Engineer: How does a nanobody grip a surface where a hydrophobic patch lies among acidic and basic side chains? The target is an archaeal DsrE/DsrF-like family protein.

Target: MTNLLLVLSKDPYTTEIPNLVLDIGLNARTKKGSGVSLYLVEDGVTAARKSEFGNKLLDAKKKGIRILADDKAVQSRGLDGNLIPGVEIKEISALLDHIVEDNTKVAWF

Starting nanobody: QVQLVETGGGLVQPGGSLRLSCTASGFTFSSYDMHWVRQAPGKGLEWLSSISSSGGYTSYADSVKGRFTISRDNAKNTLYLQMNSLQPDDTAVYFCARDNGFKPDNPYDYWGQGTQVTVSS

Structure prediction before any mutation:
């Protein structure tokens, strides 16, 4: 099973990119059976606010997509305590410490 | 080979304290987030606390906030859980678990054997 890591840096209310990334993740998860993680960085962490787009992320999580967010991006935007449930906080250094695994594809948006 | 070994469990009276340790070997400890999870008799697994690979970010379940403190010493390859104000419903087997990084479906890829904590008078 190939794991897909989608890194998202774009705010969902200024561009369609977050909707497209979510569609890619959902199709990979539900139609291909791939393991999918979504890692929110920079302005992308605003996608996980308690909001209409955040509800789409909750639905994706119910369908088996792991939702992760960068600690510094969340903190710098004052989003502690205002994220949808089930978002896991990860440090970007943890990503850099882990070599891309043979079966993991990484895509940045 | 990855090993996680919990120690520090035991019998304690209500209101008491215990400090659990988890000694890690077989991997670069400082590259991994770590977790504490417990299982009470007849119940499912309950996540308690997480700590980032650097130790710079921690999180807690509501049931233990203010009473439990997670920490790590990357130079000693050791994860800790300080448990204060223990009550009978904290009785459980306590596990440390290694975060599987960014992979889906299996957020914990290695577990210790667990250590028993029993809170009774």
């Amino acid at each position: 099973m190939t794991n897909l890591l989608l890194v998202l840096s774009k705010d969902p209310y200024t561009t369609e990119i977050p909707n497209l990334v979510l569609d890619i993740g959902l199709n990979a998860r539900t139609k291909k059976g791939s393991g999918v993680s979504l890692y929110l960085v920079e302005d992308g962490v605003t996608a996980a606010r308690k909001s209409e787009f955040g509800n789409k992320l909750l639905d994706a999580k119910k369908k088996g997509i792991r939702i992760l967010a960068d600690d510094k991006a969340v903190q710098s935007r004052g989003l502690d305590g205002n994220l949808i449930p089930g978002v896991e906080i990860k440090e970007i250094s943890a990503l850099l410490d882990h070599i891309v695994e043979d079966n993991t594809k990484v895509a940045w948006f | 080979q990855v090993q996680l070994v919990e120690t520090g469990g035991g019998l304690v009276q209500p209101g008491g304290s215990l400090r659990l340790s988890c000694t890690a070997s077989g991997f670069t400890f400082s590259s991994y987030d770590m977790h504490w999870v417990r299982q009470a008799p007849g119940k499912g697994l309950e996540w308690l606390s997480s700590i980032s690979s650097s130790g710079g970010y921690t999180s807690y379940a509501d049931s233990v906030k203010g009473r439990f403190t997670i920490s790590r010493d990357n130079a000693k390859n050791t994860l800790y859980l300080q448990m204060n104000s223990l009550q009978p419903d904290d009785t459980a087997v306590y596990f440390c678990a290694r975060d599987n990084g960014f992979k889906p479906d299996n957020p914990y890829d290695y577990w210790g054997q667990g250590t028993q904590v029993t809170v009774s008078s």

Analyst: It has to cover the patch while accommodating the charges. All structures and binding outcomes here are computed predictions, with nothing measured. Numbering is sequential along each chain, without an antibody scheme.

Engineer: Take G55R with K103R. The binder's Gly55, in CDR2, has no lasting contact, while Lys103, in CDR3, salt-bridges target Glu101 and hydrogen-bonds through its backbone to target Arg66. Which way, if any, does binding move?

Analyst: It is predicted to stay put. Arg55 pairs with target Asp71, and Arg103 repeats the lysine's contacts. The starting design remains the incumbent.

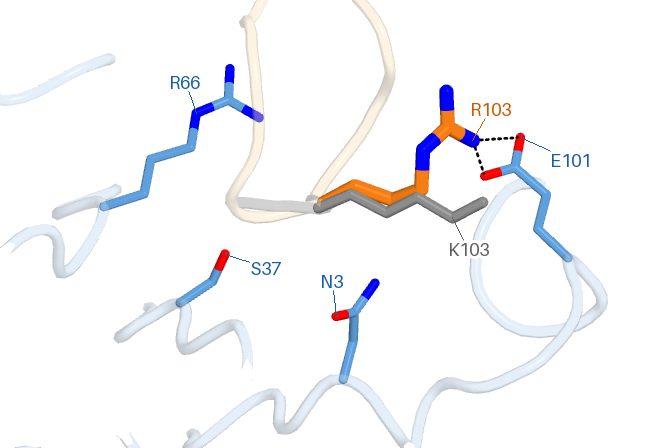
K103R is shown with the old side chain gray, the new one orange, and target Asn3, Ser37, Arg66 and Glu101 blue. Throughout, dashed lines are the polar contacts of just the one model drawn; the text goes by what most predictions agree on, which may be fewer bonds.

Engineer: Can I order G55R alone without losing binding?

Analyst: Yes, predicted binding holds steady. Arg55 bridges target Asp71 and rests against target Lys72 and Glu91. The nearby lysine's positive charge may offset the gain, and the change is not kept.

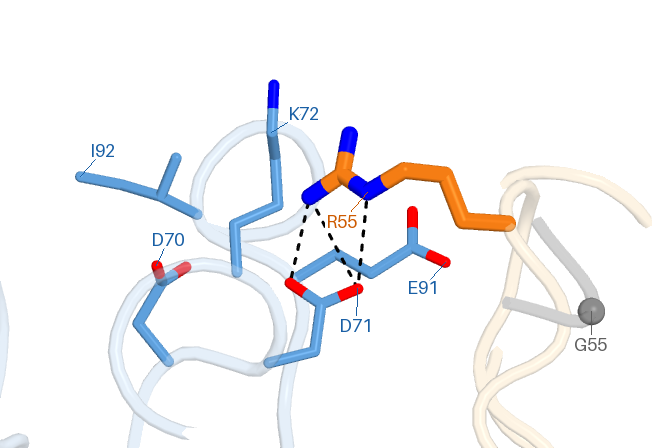
G55R is shown near target Asp71, Lys72 and Glu91, with the old binder laid onto the new pose.

Engineer: CDR3's Pro104 lies against target Asn3, Gly35 and Val36. Does P104S hold on any differently?

Analyst: Not really, in the prediction. Serine adds hydrogen bonds to the target's Asn3, Val36 and Ser37, but these may only repay the cost of shedding water and losing rigidity. Proline stays.

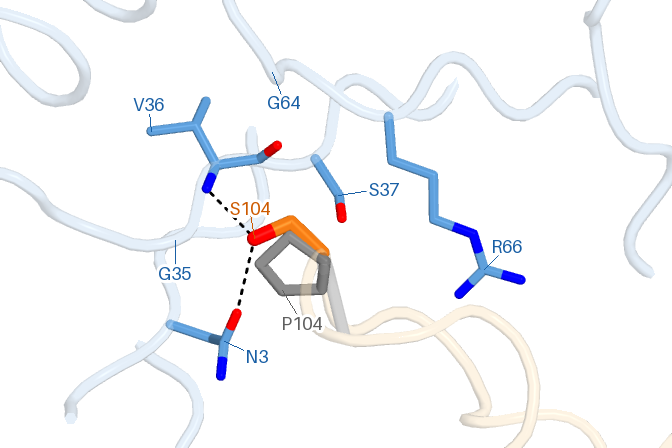
P104S is shown beside target Asn3, Gly35, Val36 and Ser37.

Engineer: CDR2's Ser54 hydrogen-bonds to target Glu91. Where does S54R together with G55R take binding?

Analyst: Upward, as modelled, making this the incumbent. Arg54 keeps the backbone bond to Glu91, bonds to target Ser93 and bridges target Asp97, while Arg55 again reaches target Asp71. Since G55R alone is neutral, S54R appears to make the difference, though it may need its neighbour.

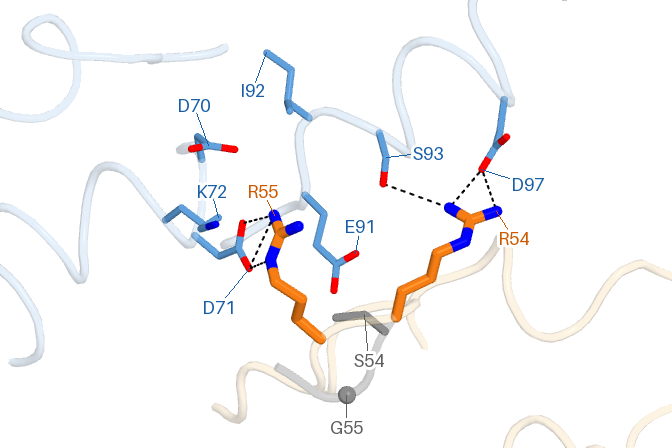
S54R and G55R are shown near target Asp71, Glu91, Ser93 and Asp97, with the old binder laid onto the new pose.

Engineer: CDR3's Asp99 bridges target Arg66 and Lys90, close to target Glu88. Is D99E safe to order?

Analyst: No, predicted binding drops sharply, and no reliable bound arrangement emerges. The charge is unchanged, so the extra length probably misplaces the carboxylate.

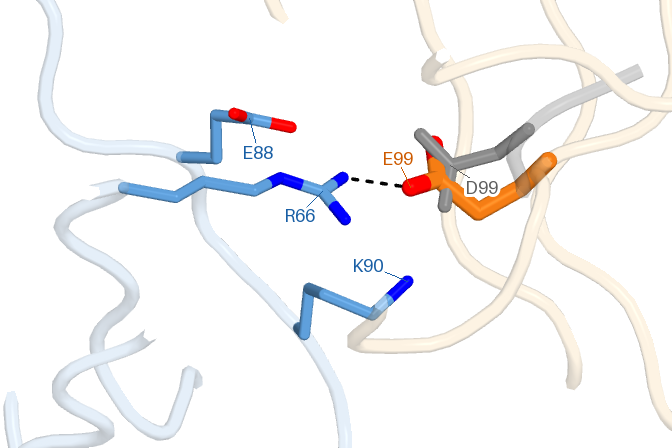
D99E is shown with target Arg66, Glu88 and Lys90.

Engineer: The incumbent's Lys103 now bridges target Asp102. Does swapping in K103R alter its hold?

Analyst: The computed hold is about the same. Arginine keeps the backbone bond to target Arg66 and loses the bridge, which suggests that bridge contributes little. Lysine stays.

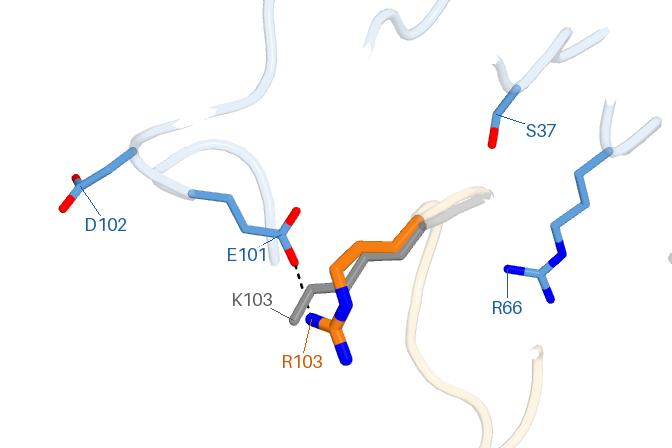
K103R is shown near target Ser37, Arg66, Glu101 and Asp102.

Engineer: K103F with P104S replaces that lysine and the proline lying against target Asn3, Gly35 and Val36. Which direction does binding go?

Analyst: Steeply downward in the prediction, with no dependable placement of the binder. P104S is neutral in the starting design, so suspicion falls on phenylalanine in polar surroundings, but this trial does not isolate it.

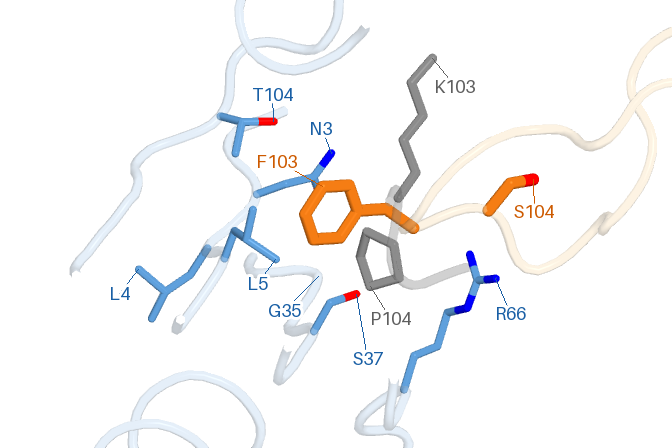
K103F and P104S are shown near target Asn3, Gly35, Ser37 and Arg66.

Engineer: The binder's Arg55 bridges target Asp71 and touches target Lys72 and Glu91. Can I order R55N without worry?

Analyst: No, expect a large loss. Asparagine hydrogen-bonds to Asp71 in place of the salt bridge, and the binder's Ser31 and Ser53 lose contacts. With Arg54 present, Arg55 may help seat both CDR1 and CDR2.

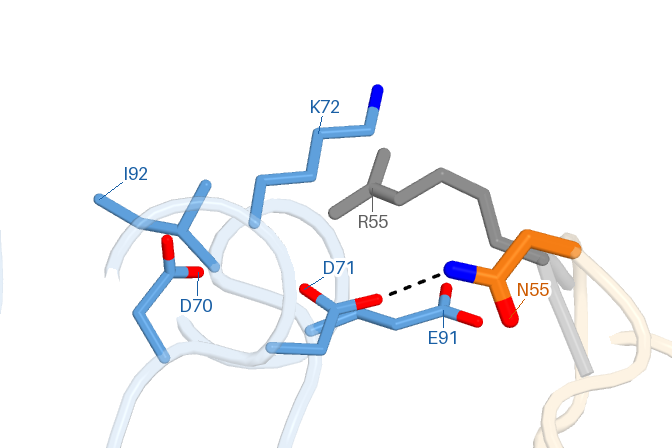
R55N is shown beside target Asp71, Lys72 and Glu91.

Engineer: If D99Y replaces the binder's aspartate between target Arg66 and Lys90, does the grip change?

Analyst: Yes, the predicted grip is far weaker, and the complex is too uncertain to describe. Tyrosine removes the charge and adds bulk, both probably unwelcome here.

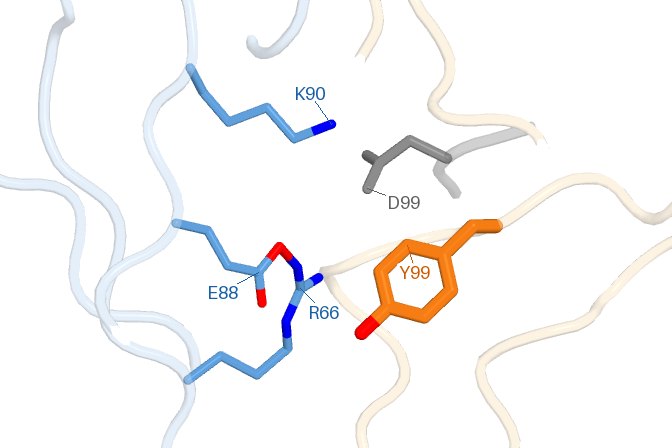
D99Y is shown with target Arg66, Glu88 and Lys90.

Engineer: CDR1's Asp33 bridges target Lys90. CDR3's Phe102 nestles among the target's Leu5, Tyr39, Leu68, Lys90, Ala94 and Leu95. How does D33E with F102Y move binding?

Analyst: Far downward, as computed. Glu33 keeps its bridge, but Tyr102 leaves much of that patch and hydrogen-bonds to target Asp102 and Thr104. Its hydroxyl may draw the ring toward polar partners, although D33E could share the blame.

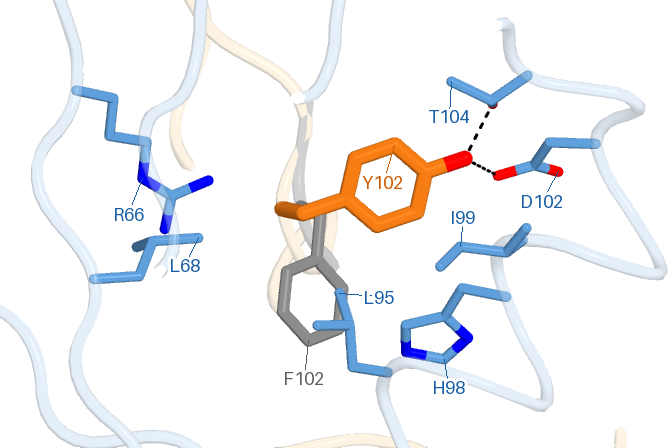
F102Y is shown among target Leu68, Leu95, His98, Asp102 and Thr104.

Engineer: R55F with D99I replaces the binder's partners for target Asp71, Arg66 and Lys90. Can I order that and keep binding?

Analyst: No, predicted binding falls heavily, with no trustworthy docking. Hydrophobic side chains cannot replace those salt bridges, a plausible cause, though the two effects cannot be separated.

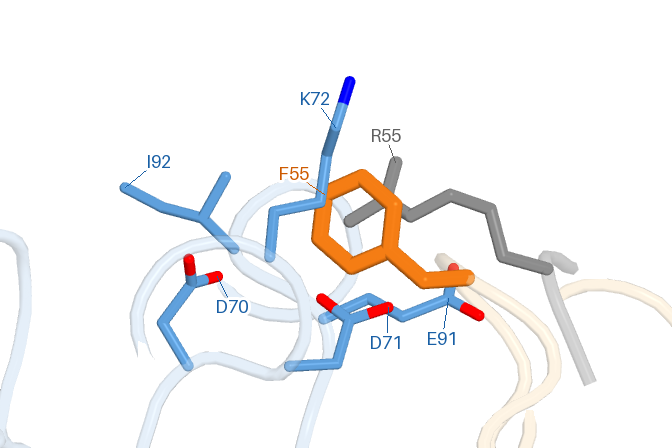
R55F is shown near target Asp71, Lys72 and Glu91, with the variant laid onto the earlier design's pose.

Engineer: The incumbent's Asp33 pairs with target Lys90, while its Asp105, in CDR3, has no persistent partner. Does D33S with D105Y hold differently?

Analyst: Yes, it is predicted to hold better, and both changes carry forward. Ser33 only grazes target Ile89 and Lys90, while Tyr105 bonds to the backbone of target Gly33 and Gly35. The binder's Ser53 also gains a backbone bond to target Glu91. These may outweigh the lost bridge, but neither change is tested alone.

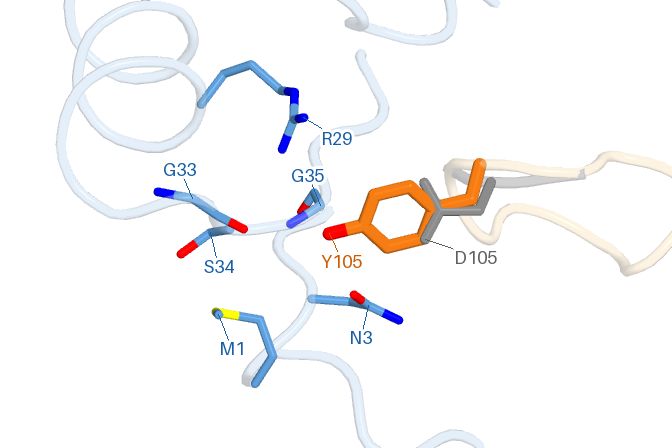
D105Y is shown near target Arg29, Gly33, Ser34 and Gly35.

Engineer: CDR3's Asn106 makes no regular contact. In what direction, if any, does N106P move binding?

Analyst: Upward, by prediction, giving a new incumbent. Proline also stays off the target, but the binder's Lys103 gains a backbone bond to target Ser37, and its Tyr105 shifts from target Gly35 to Gly64 and Ile65. Its Gly101 loses a bond to target Arg66. Proline may restrain the loop in a useful shape.

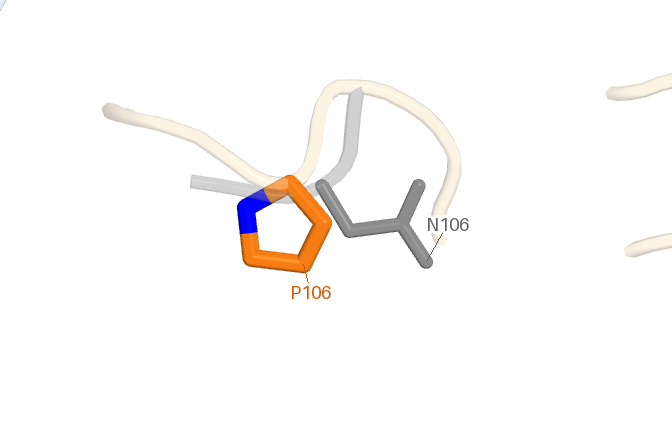
N106P is shown with no target residue close enough to draw.

Engineer: The binder's Gly101 still bonds through its backbone to target Lys90. Is G101K a safe order?

Analyst: No, binding is expected to drop. Lysine touches target His98 and bridges target Glu101, but the Lys90 bond goes, and the binder's Asn100, Lys103 and Pro104 lose contacts. A side chain here probably disturbs the loop's fit.

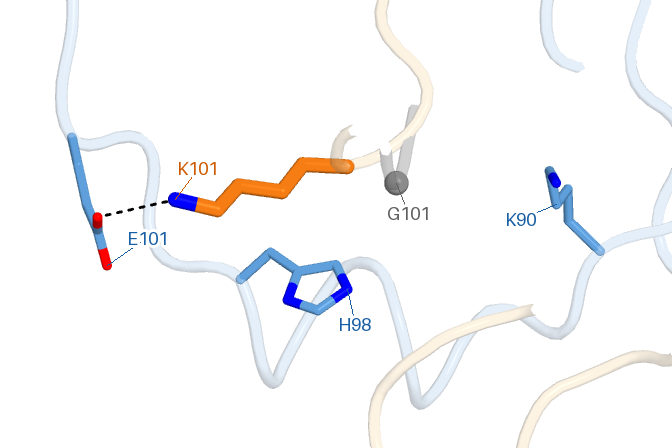
G101K is shown with target Lys90, His98 and Glu101.

Engineer: CDR1's Tyr32 leans on target His98, and CDR2's Arg55 pairs with target Asp71. Does Y32S with R55W change the hold?

Analyst: Yes, the modelled hold is much weaker. Trp55 still touches target Lys72 and Glu91 but forms no salt bridge, while the binder's Ser32 and Ser31 lose their contacts. Either the missing charge or the missing tyrosine ring could be responsible.

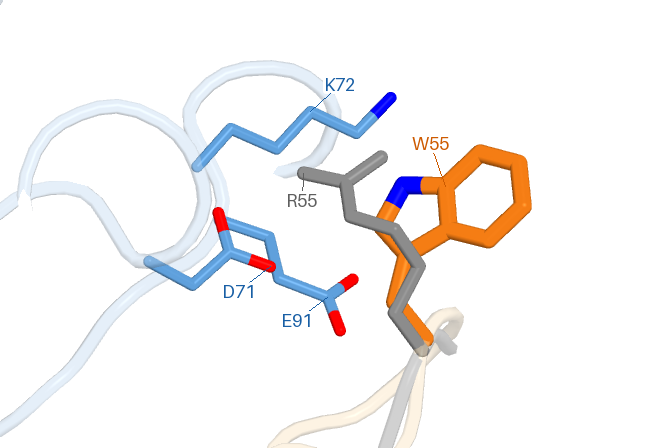
R55W is shown beside target Asp71, Lys72 and Glu91.

Engineer: Back at the binder's glycine bonded to target Lys90, which way does G101Q send binding?

Analyst: Downward, in the prediction. Glutamine lies against target Lys90 and His98 but loses the backbone bond. Charged and neutral replacements both give up that bond, suggesting it depends on glycine's size or flexibility.

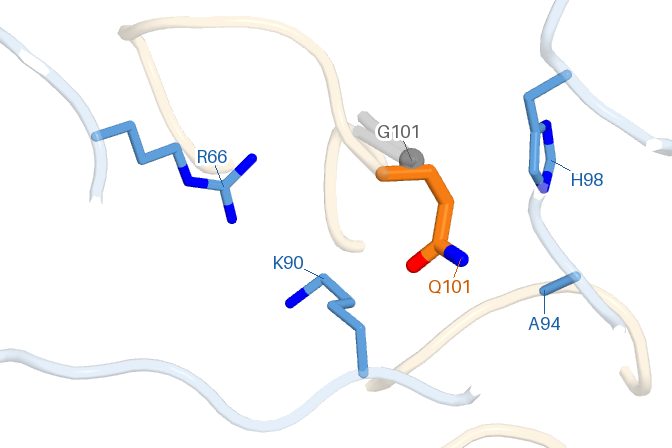
G101Q is shown near target Arg66, Lys90, Ala94 and His98.

Engineer: CDR1's Ser31 bonds to target Asp97 and His98. Can I safely order S31N with R55G, which replaces the partner of target Asp71?

Analyst: No, predicted binding drops greatly. Asn31 keeps those hydrogen bonds, but Gly55 only brushes target Glu91, and the binder's Arg54 loses its bridge to Asp97. That fits the arginines working together, though S31N may contribute.

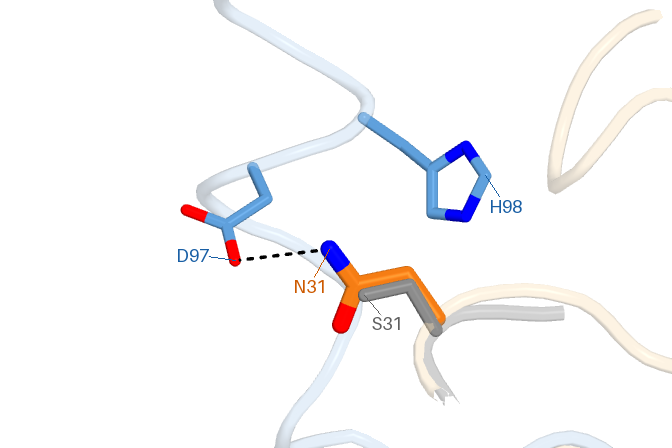
S31N is shown with target Asp97 and His98.

Engineer: Which design comes out best?

Analyst: The one carrying D33S, S54R, G55R, D105Y and N106P. It is predicted to bind far better than the start, with a confidently modelled interface.

Final sequence: QVQLVETGGGLVQPGGSLRLSCTASGFTFSSYSMHWVRQAPGKGLEWLSSISSRRGYTSYADSVKGRFTISRDNAKNTLYLQMNSLQPDDTAVYFCARDNGFKPYPPYDYWGQGTQVTVSS

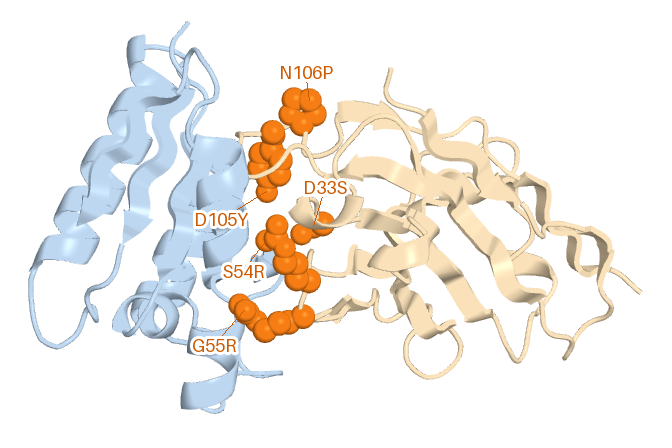
The final complex is shown with the target pale blue, the binder pale orange and the side chains that differ from the start as orange spheres.

Engineer: So what does this target want from a binder?

Analyst: The predictions favor a hydrophobic centre flanked by well-placed charges. The binder's Phe102 covers the patch around target Leu5, Tyr39, Leu68 and Leu95, and its short, acidic Asp99 pairs with target Arg66 and Lys90. Its Arg54 and Arg55 together reach target Asp97 and Asp71, while CDR2 serines bond to target Glu91. CDR1's Ser31 and Tyr32 meet target His98.

They also favor a CDR3 with glycine at 101 and proline at 106, and support Tyr105 and Ser33 as a pair. Arginine at 103 is tolerated, as is serine at 104 in the starting design. They argue against lengthening or neutralizing Asp99, adding a side chain at 101, or replacing Arg55 once Arg54 is present. Tyrosine at 102 and phenylalanine at 103 are also suspect, though each appears only alongside another change.